A nanobody against a hydrophobic sheet of an S24/S26 family peptidase

The starting design is a nanobody that lays its three CDRs and part of its framework across the largely hydrophobic strands of an S24/S26 family peptidase from Terasakiella sp. All structures and effects on binding described here are computed rather than measured, and may be mistaken.

Target sequence: MFGLHILKIKGQSMVPTLHCGDFVLIKVAAAHRFYEVRDIVIIKRLGEAMMIKRIACRNSDGSYKLAGDNVDSIPKVDIGNVQQQQIVAKALIKLTPTGLCFL

Starting design: QVQLQESGGGLVQAGGSLRLSCAASGSVSTNTLFGWYRQAPGKQRELVAVILGGITLYADSVKGRFTISRDNAKNTVYLQMDSLRPEDTAVYYCNALDILSPGPPYWGQGTQVTVSS

Predicted structure:
Amino acid sequence: MFGLHILKIKGQSMVPTLHCGDFVLIKVAAAHRFYEVRDIVIIKRLGEAMMIKRIACRNSDGSYKLAGDNVDSIPKVDIGNVQQQQIVAKALIKLTPTGLCFL
Amino acid sequence: QVQLQESGGGLVQAGGSLRLSCAASGSVSTNTLFGWYRQAPGKQRELVAVILGGITLYADSVKGRFTISRDNAKNTVYLQMDSLRPEDTAVYYCNALDILSPGPPYWGQGTQVTVSS
């Protein structure tokens, strides 16, 4: 099972898709794989905590703009210009009280 | 298509043990994520354990007492339940999802576990 891990979600930015305390199955990022719009990814920037966000669009230079799903969170700040190398994993499956669910 | 059939439930005294089985048929592979869920009367269904290859996860309430395992030759997932408590009383459901194939998960029909004081 190459690069598969289970991660516990913290924070509220992906509500209602993911809630604090949810578990997700993630796949560690591959260097040559491009991510698609609507993929849920985990990013790591230098000096920052890991964040989980949805890809909103791909920029012309190959970087990504990301957003949280929570319309009530502070802001729909595009996390703009996220580079491929800053994406550390893709979330695949939510493990919820109601069942296993694709993201 | 995957079909799941649970078995092994029953009545057991507190402190006892049971082993649940989930026999899977159809399109199962090493990429099939299996889970055990349980639902007590009047309560929300809750995750008990999951297995995918060498990866396992347990709910805190069962950690150290329950063990999930898989026999790939028989396409059967087990839940060994030791040191059972009355609060483990529930219908136990097997659940499966192929991580490579988007779609809804498959559910078994459930097996009743009743732990008496």

Numbering is sequential along each chain and follows no antibody scheme. The binder's L33 in CDR1 and L97 in CDR3 both rest against target I93 and L100. In CDR2, V50 meets target L95, while L52, I55 and L57 cover a patch formed by target M1, L4, I6, F23 and L25. Binder Y37 and N95 form hydrogen bonds to the target backbone. Each step makes replacements in the incumbent, the best design so far, and is judged against it.

The first step, L33F/L97F, is predicted to bind far worse. Both leucines lay against target I93 and L100, and with phenylalanines the nanobody has no reliable placement. Since the side chains remain hydrophobic, the likely difficulty is shape, with two rigid rings competing for one patch.

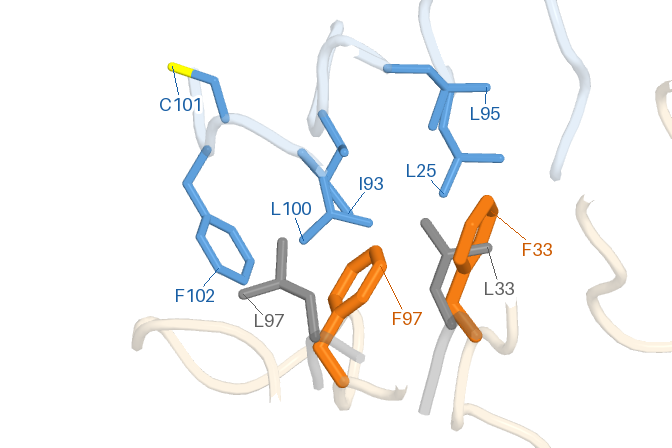
L33F and L97F near target I93, L100 and F102, with old side chains in gray, new ones in orange and target residues in blue. In every panel, a dashed line is a polar contact in that particular model; the text counts only contacts that most of the models share.

L57Q/D98N is about level by the score, and the incumbent stays. Glutamine keeps the leucine's contacts with target I6 and F23, presumably through its methylene groups, and binder residue 98 only grazes target F102 in either form. Framework Q44 and L47 gain contacts with target P97 and L95 respectively, while Y37 loses its packing against target T96.

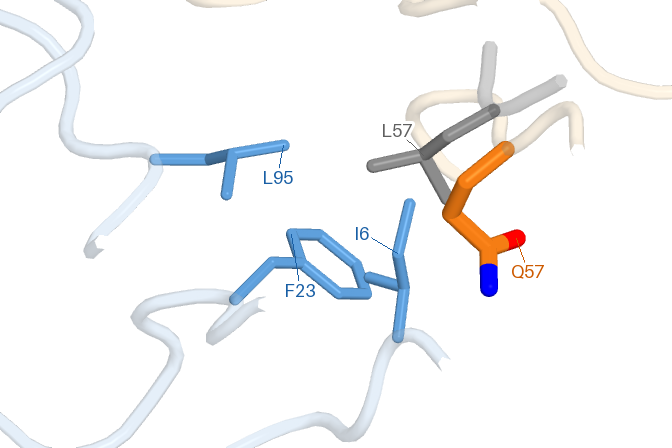
L57Q beside target I6, F23 and L95.

With L52H/G103V, the design is expected to be a much weaker binder. Binder L52 covered target M1 and L25, whereas G103 in CDR3 scarcely reached target F102. No dependable complex emerges. A polar histidine may suit the hydrophobic patch poorly, or valine may restrict a loop that needs glycine's flexibility.

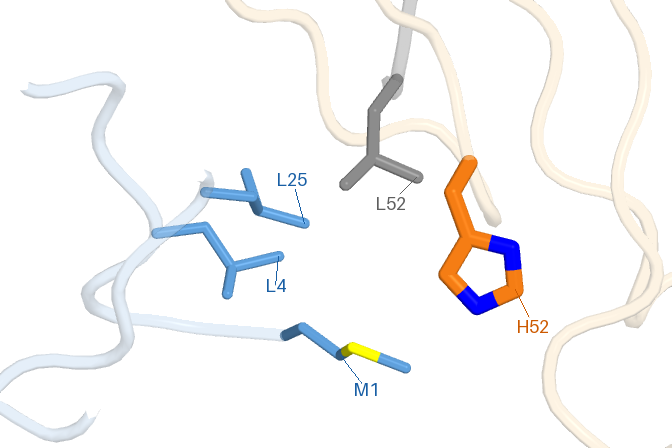
L52H with target M1, L4 and L25.

The CDR3 pair P102A/P105G is far inferior by the score. The prolines rested on target F102 and L100 respectively, and the variant's binding mode is uncertain. Proline restrains the backbone as well as supplying nonpolar surface, so losing both may loosen the loop.

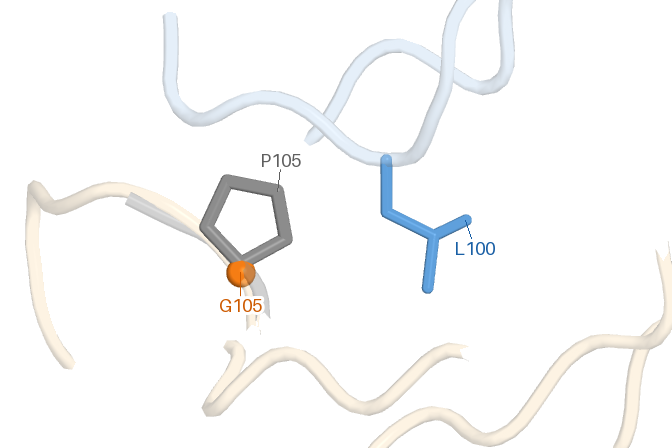
P105G near target L100, with the variant laid onto the earlier design's pose.

L52P/G103N is expected to reduce affinity sharply. The model no longer settles on an interface. Proline lacks the leucine's reach toward target M1 and L25 and could distort CDR2, although the binder's G103 is again lost at the same time.

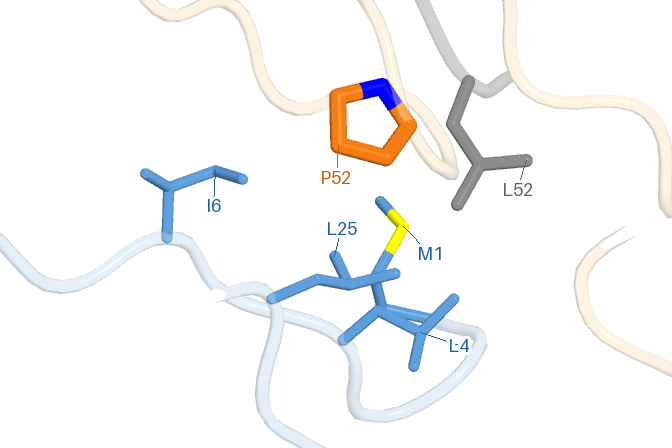
L52P among target M1, L4, I6 and L25.

The next step, I55W/D98M, is predicted to bind much worse. Binder I55 sat against target L4 and I6, while D98 was marginal to the interface. The variant cannot be placed with confidence, perhaps because tryptophan is too bulky for the isoleucine's site.

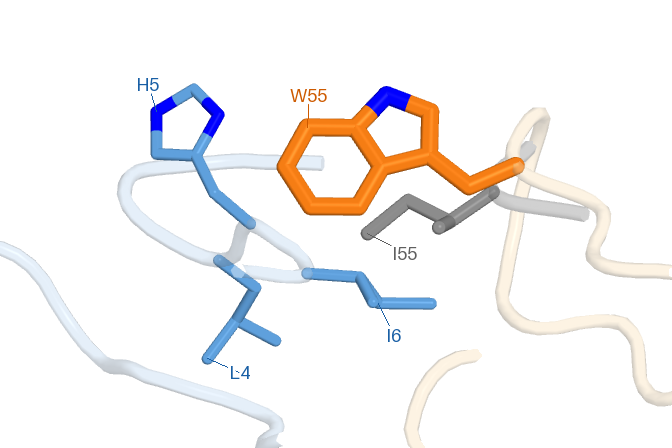
I55W alongside target L4, H5 and I6.

T30I/L33I, both in CDR1, leaves predicted binding essentially unchanged and is not retained. Binder residue 30 still only brushes target M1. Isoleucine at 33 keeps target L100 but gives up I93, and binder Y37 loses its packing against target T96. An aliphatic side chain of the same size thus seems tolerable at 33, even with different branching.

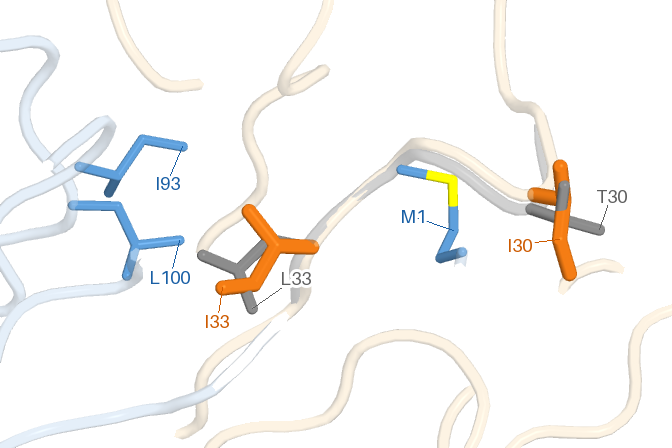
L33I and T30I with target M1, I93 and L100.

For L97Y/P105L, a large loss of affinity is expected. Binder L97 spanned target I93, L100 and F102, with P105 also against L100. Enlarging both may overcrowd that surface, though there is no trustworthy arrangement in which to check this.

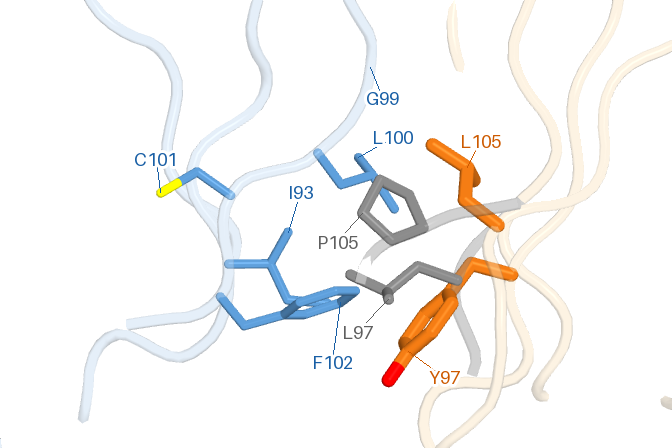
L97Y and P105L near target I93, L100 and F102.

N31D/L52R is markedly inferior by the score. Binder N31 hardly met target M1, but L52 lay on both M1 and L25. The variant finds no convincing position, plausibly because charged groups are costly to strip of water beside a nonpolar patch.

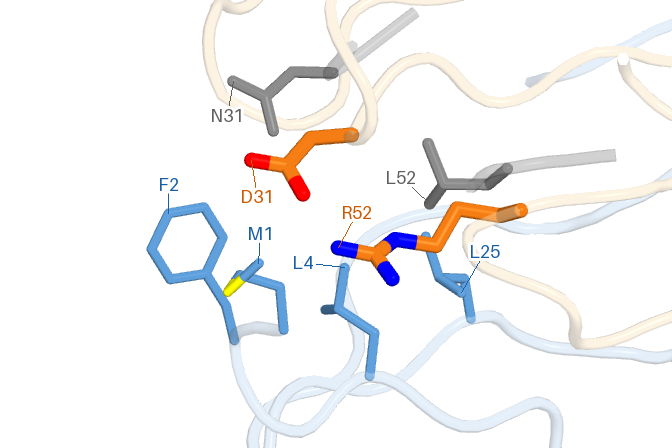
L52R and N31D beside target M1, F2, L4 and L25.

L33Y/L97K is expected to make a far weaker binder. The leucines that shared target I93 and L100 give way to a large phenol and a charged amine, and the complex becomes poorly defined. Either excess bulk or an unpartnered charge could be responsible.

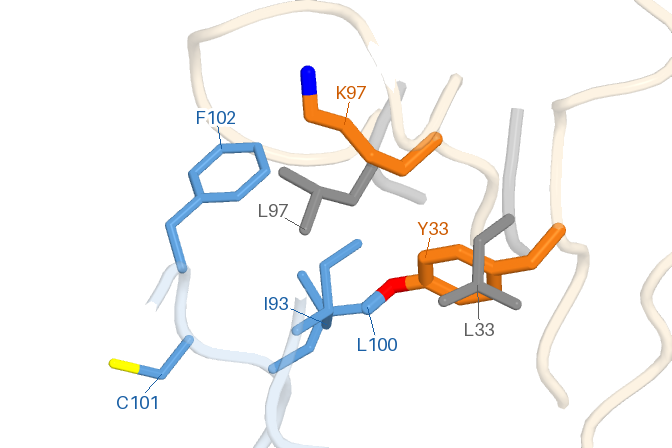
L97K and L33Y with target I93, L100, C101 and F102.

The combination L33Y/G103S is predicted to bind far worse. Binder L97 is intact this time, yet the placement is still unreliable. This adds to the suspicion that a ring at 33 fits badly against target I93 and L100, but loss of the CDR3 glycine remains an alternative explanation.

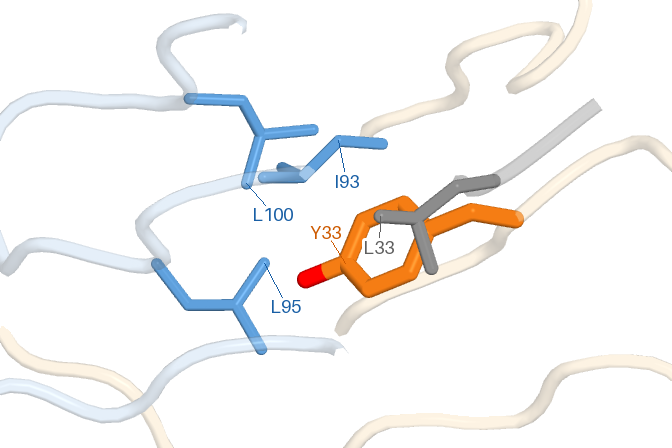
L33Y near target I93, L95 and L100.

T30L/V50F is expected to reduce affinity. Binder residue 30 loses its faint contact with target M1. Phenylalanine at 50 keeps target L95 and extends to I6, but binder L57 loses I6, and Y37 no longer lies against target T96. The ring appears to displace a neighbor, so its new contact may bring no net benefit.

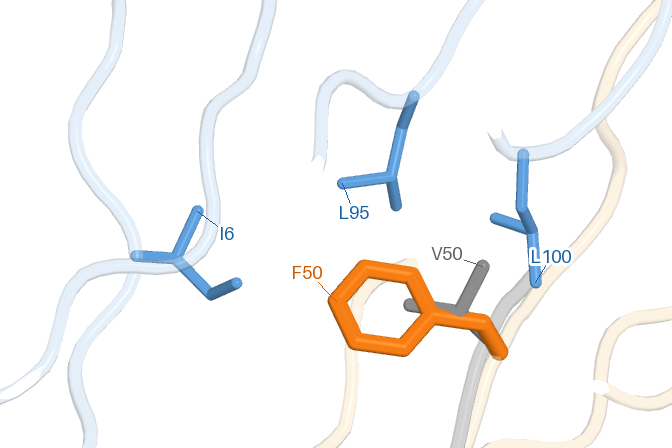
V50F among target I6, L95 and L100.

L33M/S101R is predicted to bind better and becomes the incumbent. Methionine retains target I93 and L100 and adds L95, which framework L47 now also meets. Binder residue 101 in CDR3 only skims target F102, before and after. The contacts suggest that a flexible, unbranched chain at 33 follows this surface more closely than leucine does, although a contribution from the arginine cannot be excluded.

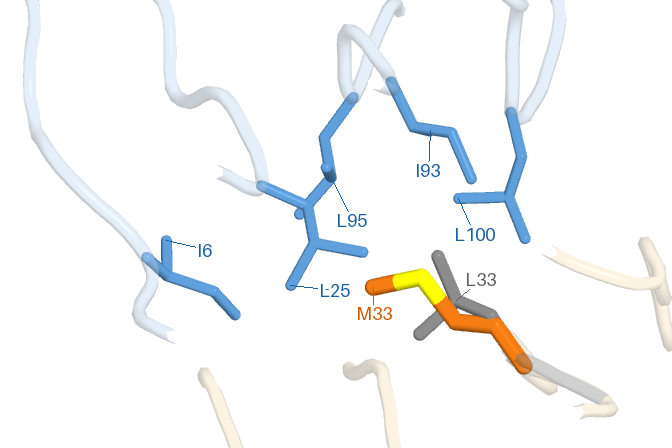
L33M with target I93, L95, L100 and their neighbors.

Added to this incumbent, G53A/L57M is inferior by the score. Methionine preserves the contacts with target I6 and F23, and both the new alanine and binder I99 gain target M1. These contacts do not explain the decline. One possibility is that the CDR2 turn prefers glycine at 53.

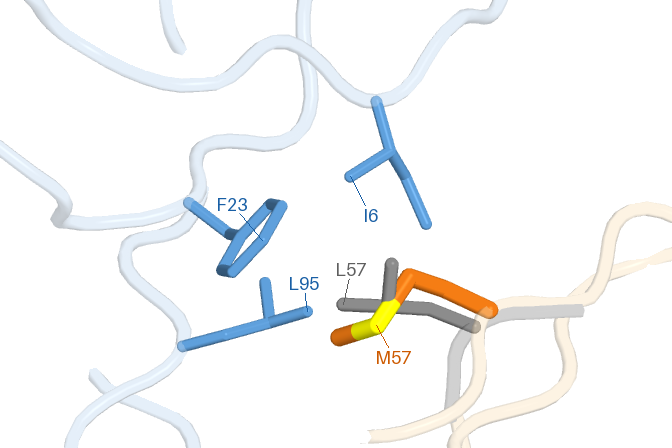
L57M beside target I6, F23 and L95.

V50Y/L52A is expected to weaken binding greatly. It puts a large ring where valine met target L95 and removes most of the side chain that covered target M1 and L25. No well-defined complex results. Crowding at one site and lost coverage at the other would both agree with earlier steps.

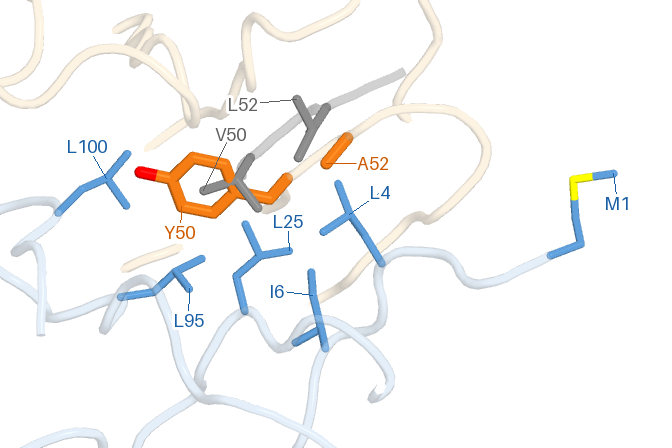
V50Y and L52A near target M1, I6, L25 and L95.

With F34S/L97F, predicted binding is much worse. Binder F34 in CDR1 had only a glancing contact with target L100 and may matter more to the nanobody's own fold. The ring at 97 may again fit poorly among target I93, L100 and F102, but the geometry is too uncertain to tell.

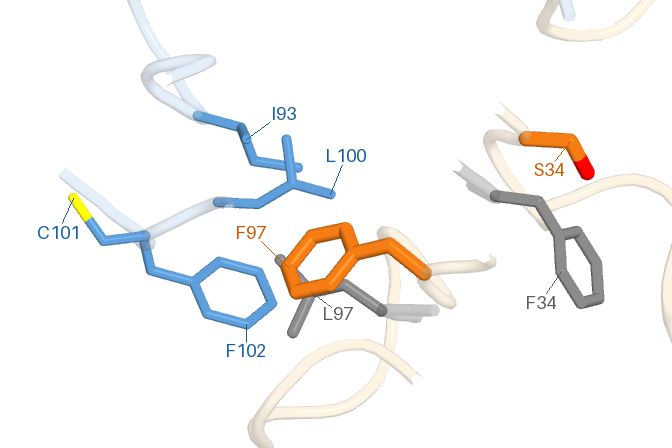
L97F and F34S with target I93, L100, C101 and F102.

M33V/L97Y is far inferior by the score. The binder has no secure position on the target. Valine is probably too short to span target I93, L95 and L100 as methionine did, while tyrosine brings bulk and a hydroxyl to the adjoining leucine's site.

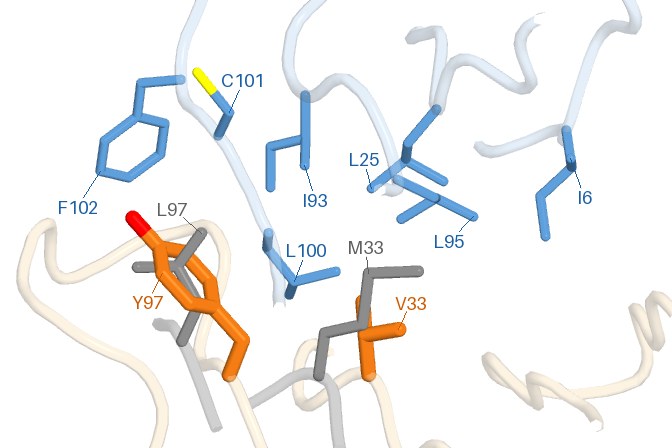
L97Y and M33V among target I93, L95, L100 and F102.

M33Y/I55K is expected to be a much weaker binder. It places a ring at the position facing target I93, L95 and L100, and a charge at the one facing target L4 and I6. Disturbing either hydrophobic patch could account for the absence of a credible binding mode.

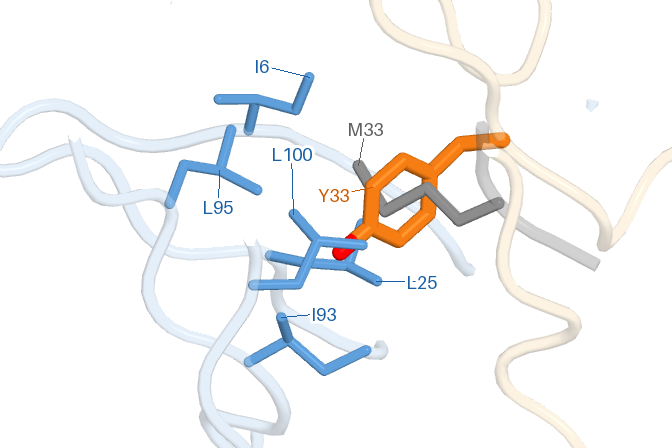
M33Y near target I6, L25, I93, L95 and L100.

I55L/P105S is expected to enhance affinity and is carried forward. Leucine at 55 keeps target I6 and exchanges L4 for H5. Binder P105 only brushed target L100 in the incumbent, whereas serine forms a hydrogen bond to its backbone. Meanwhile, binder Y37 loses its hydrogen bond to target G99, and I99 leaves target I93. The new bond, the shifted CDR2 packing or both may outweigh these losses.

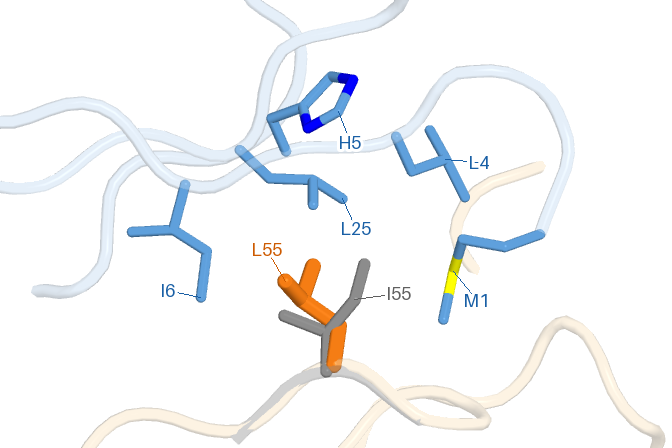
I55L alongside target L4, H5 and I6.

The best design overall is therefore L33M/I55L/S101R/P105S. It is predicted to bind far better than the starting design, and its interface is modelled with confidence.

Final design: QVQLQESGGGLVQAGGSLRLSCAASGSVSTNTMFGWYRQAPGKQRELVAVILGGLTLYADSVKGRFTISRDNAKNTVYLQMDSLRPEDTAVYYCNALDILRPGPSYWGQGTQVTVSS

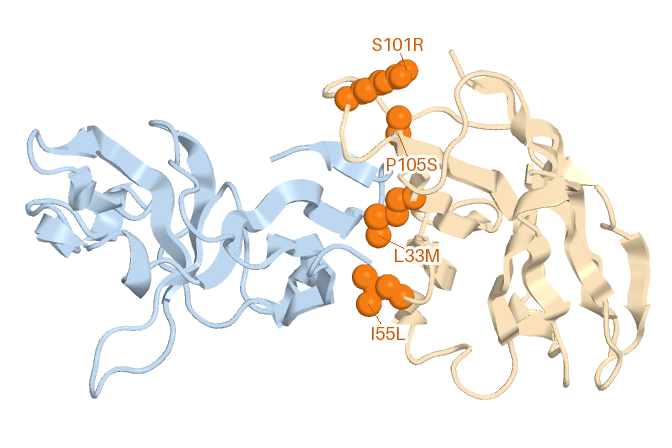
The final complex, with the target in pale blue, the binder in pale orange and the side chains that differ from the start as orange spheres.

The predictions favor a binder that covers this target's hydrophobic strands with medium-sized aliphatic side chains. In the final model, binder M33 lies on target L95 and L100, and L97 spans target I93 and L100 to F102. Binder L47 and V50 meet target L95, while leucines at 52, 55 and 57 cover target L4 to I6, F23 and L25. Of these three, position 57 also accepts glutamine. Polar groups are favored where they can reach the target backbone: binder Y37 bonds to target T96 and L100, and binder N95 and S105 both bond to target L100. Framework W107 rests against the target loop at T98 and G99.

The predictions disfavor aromatic rings at binder positions 33, 50, 55 and 97, positive charge at 52, 55 and 97, and every tested departure from leucine at 52 or 97. Variants lacking the binder's G53 or G103 also fare poorly. Because all replacements come in pairs, these preferences are inferences, strongest where a pattern recurs with different partners. Taken together, they favor modest adjustments of hydrophobic shape and hydrogen bonds to the target backbone over added bulk.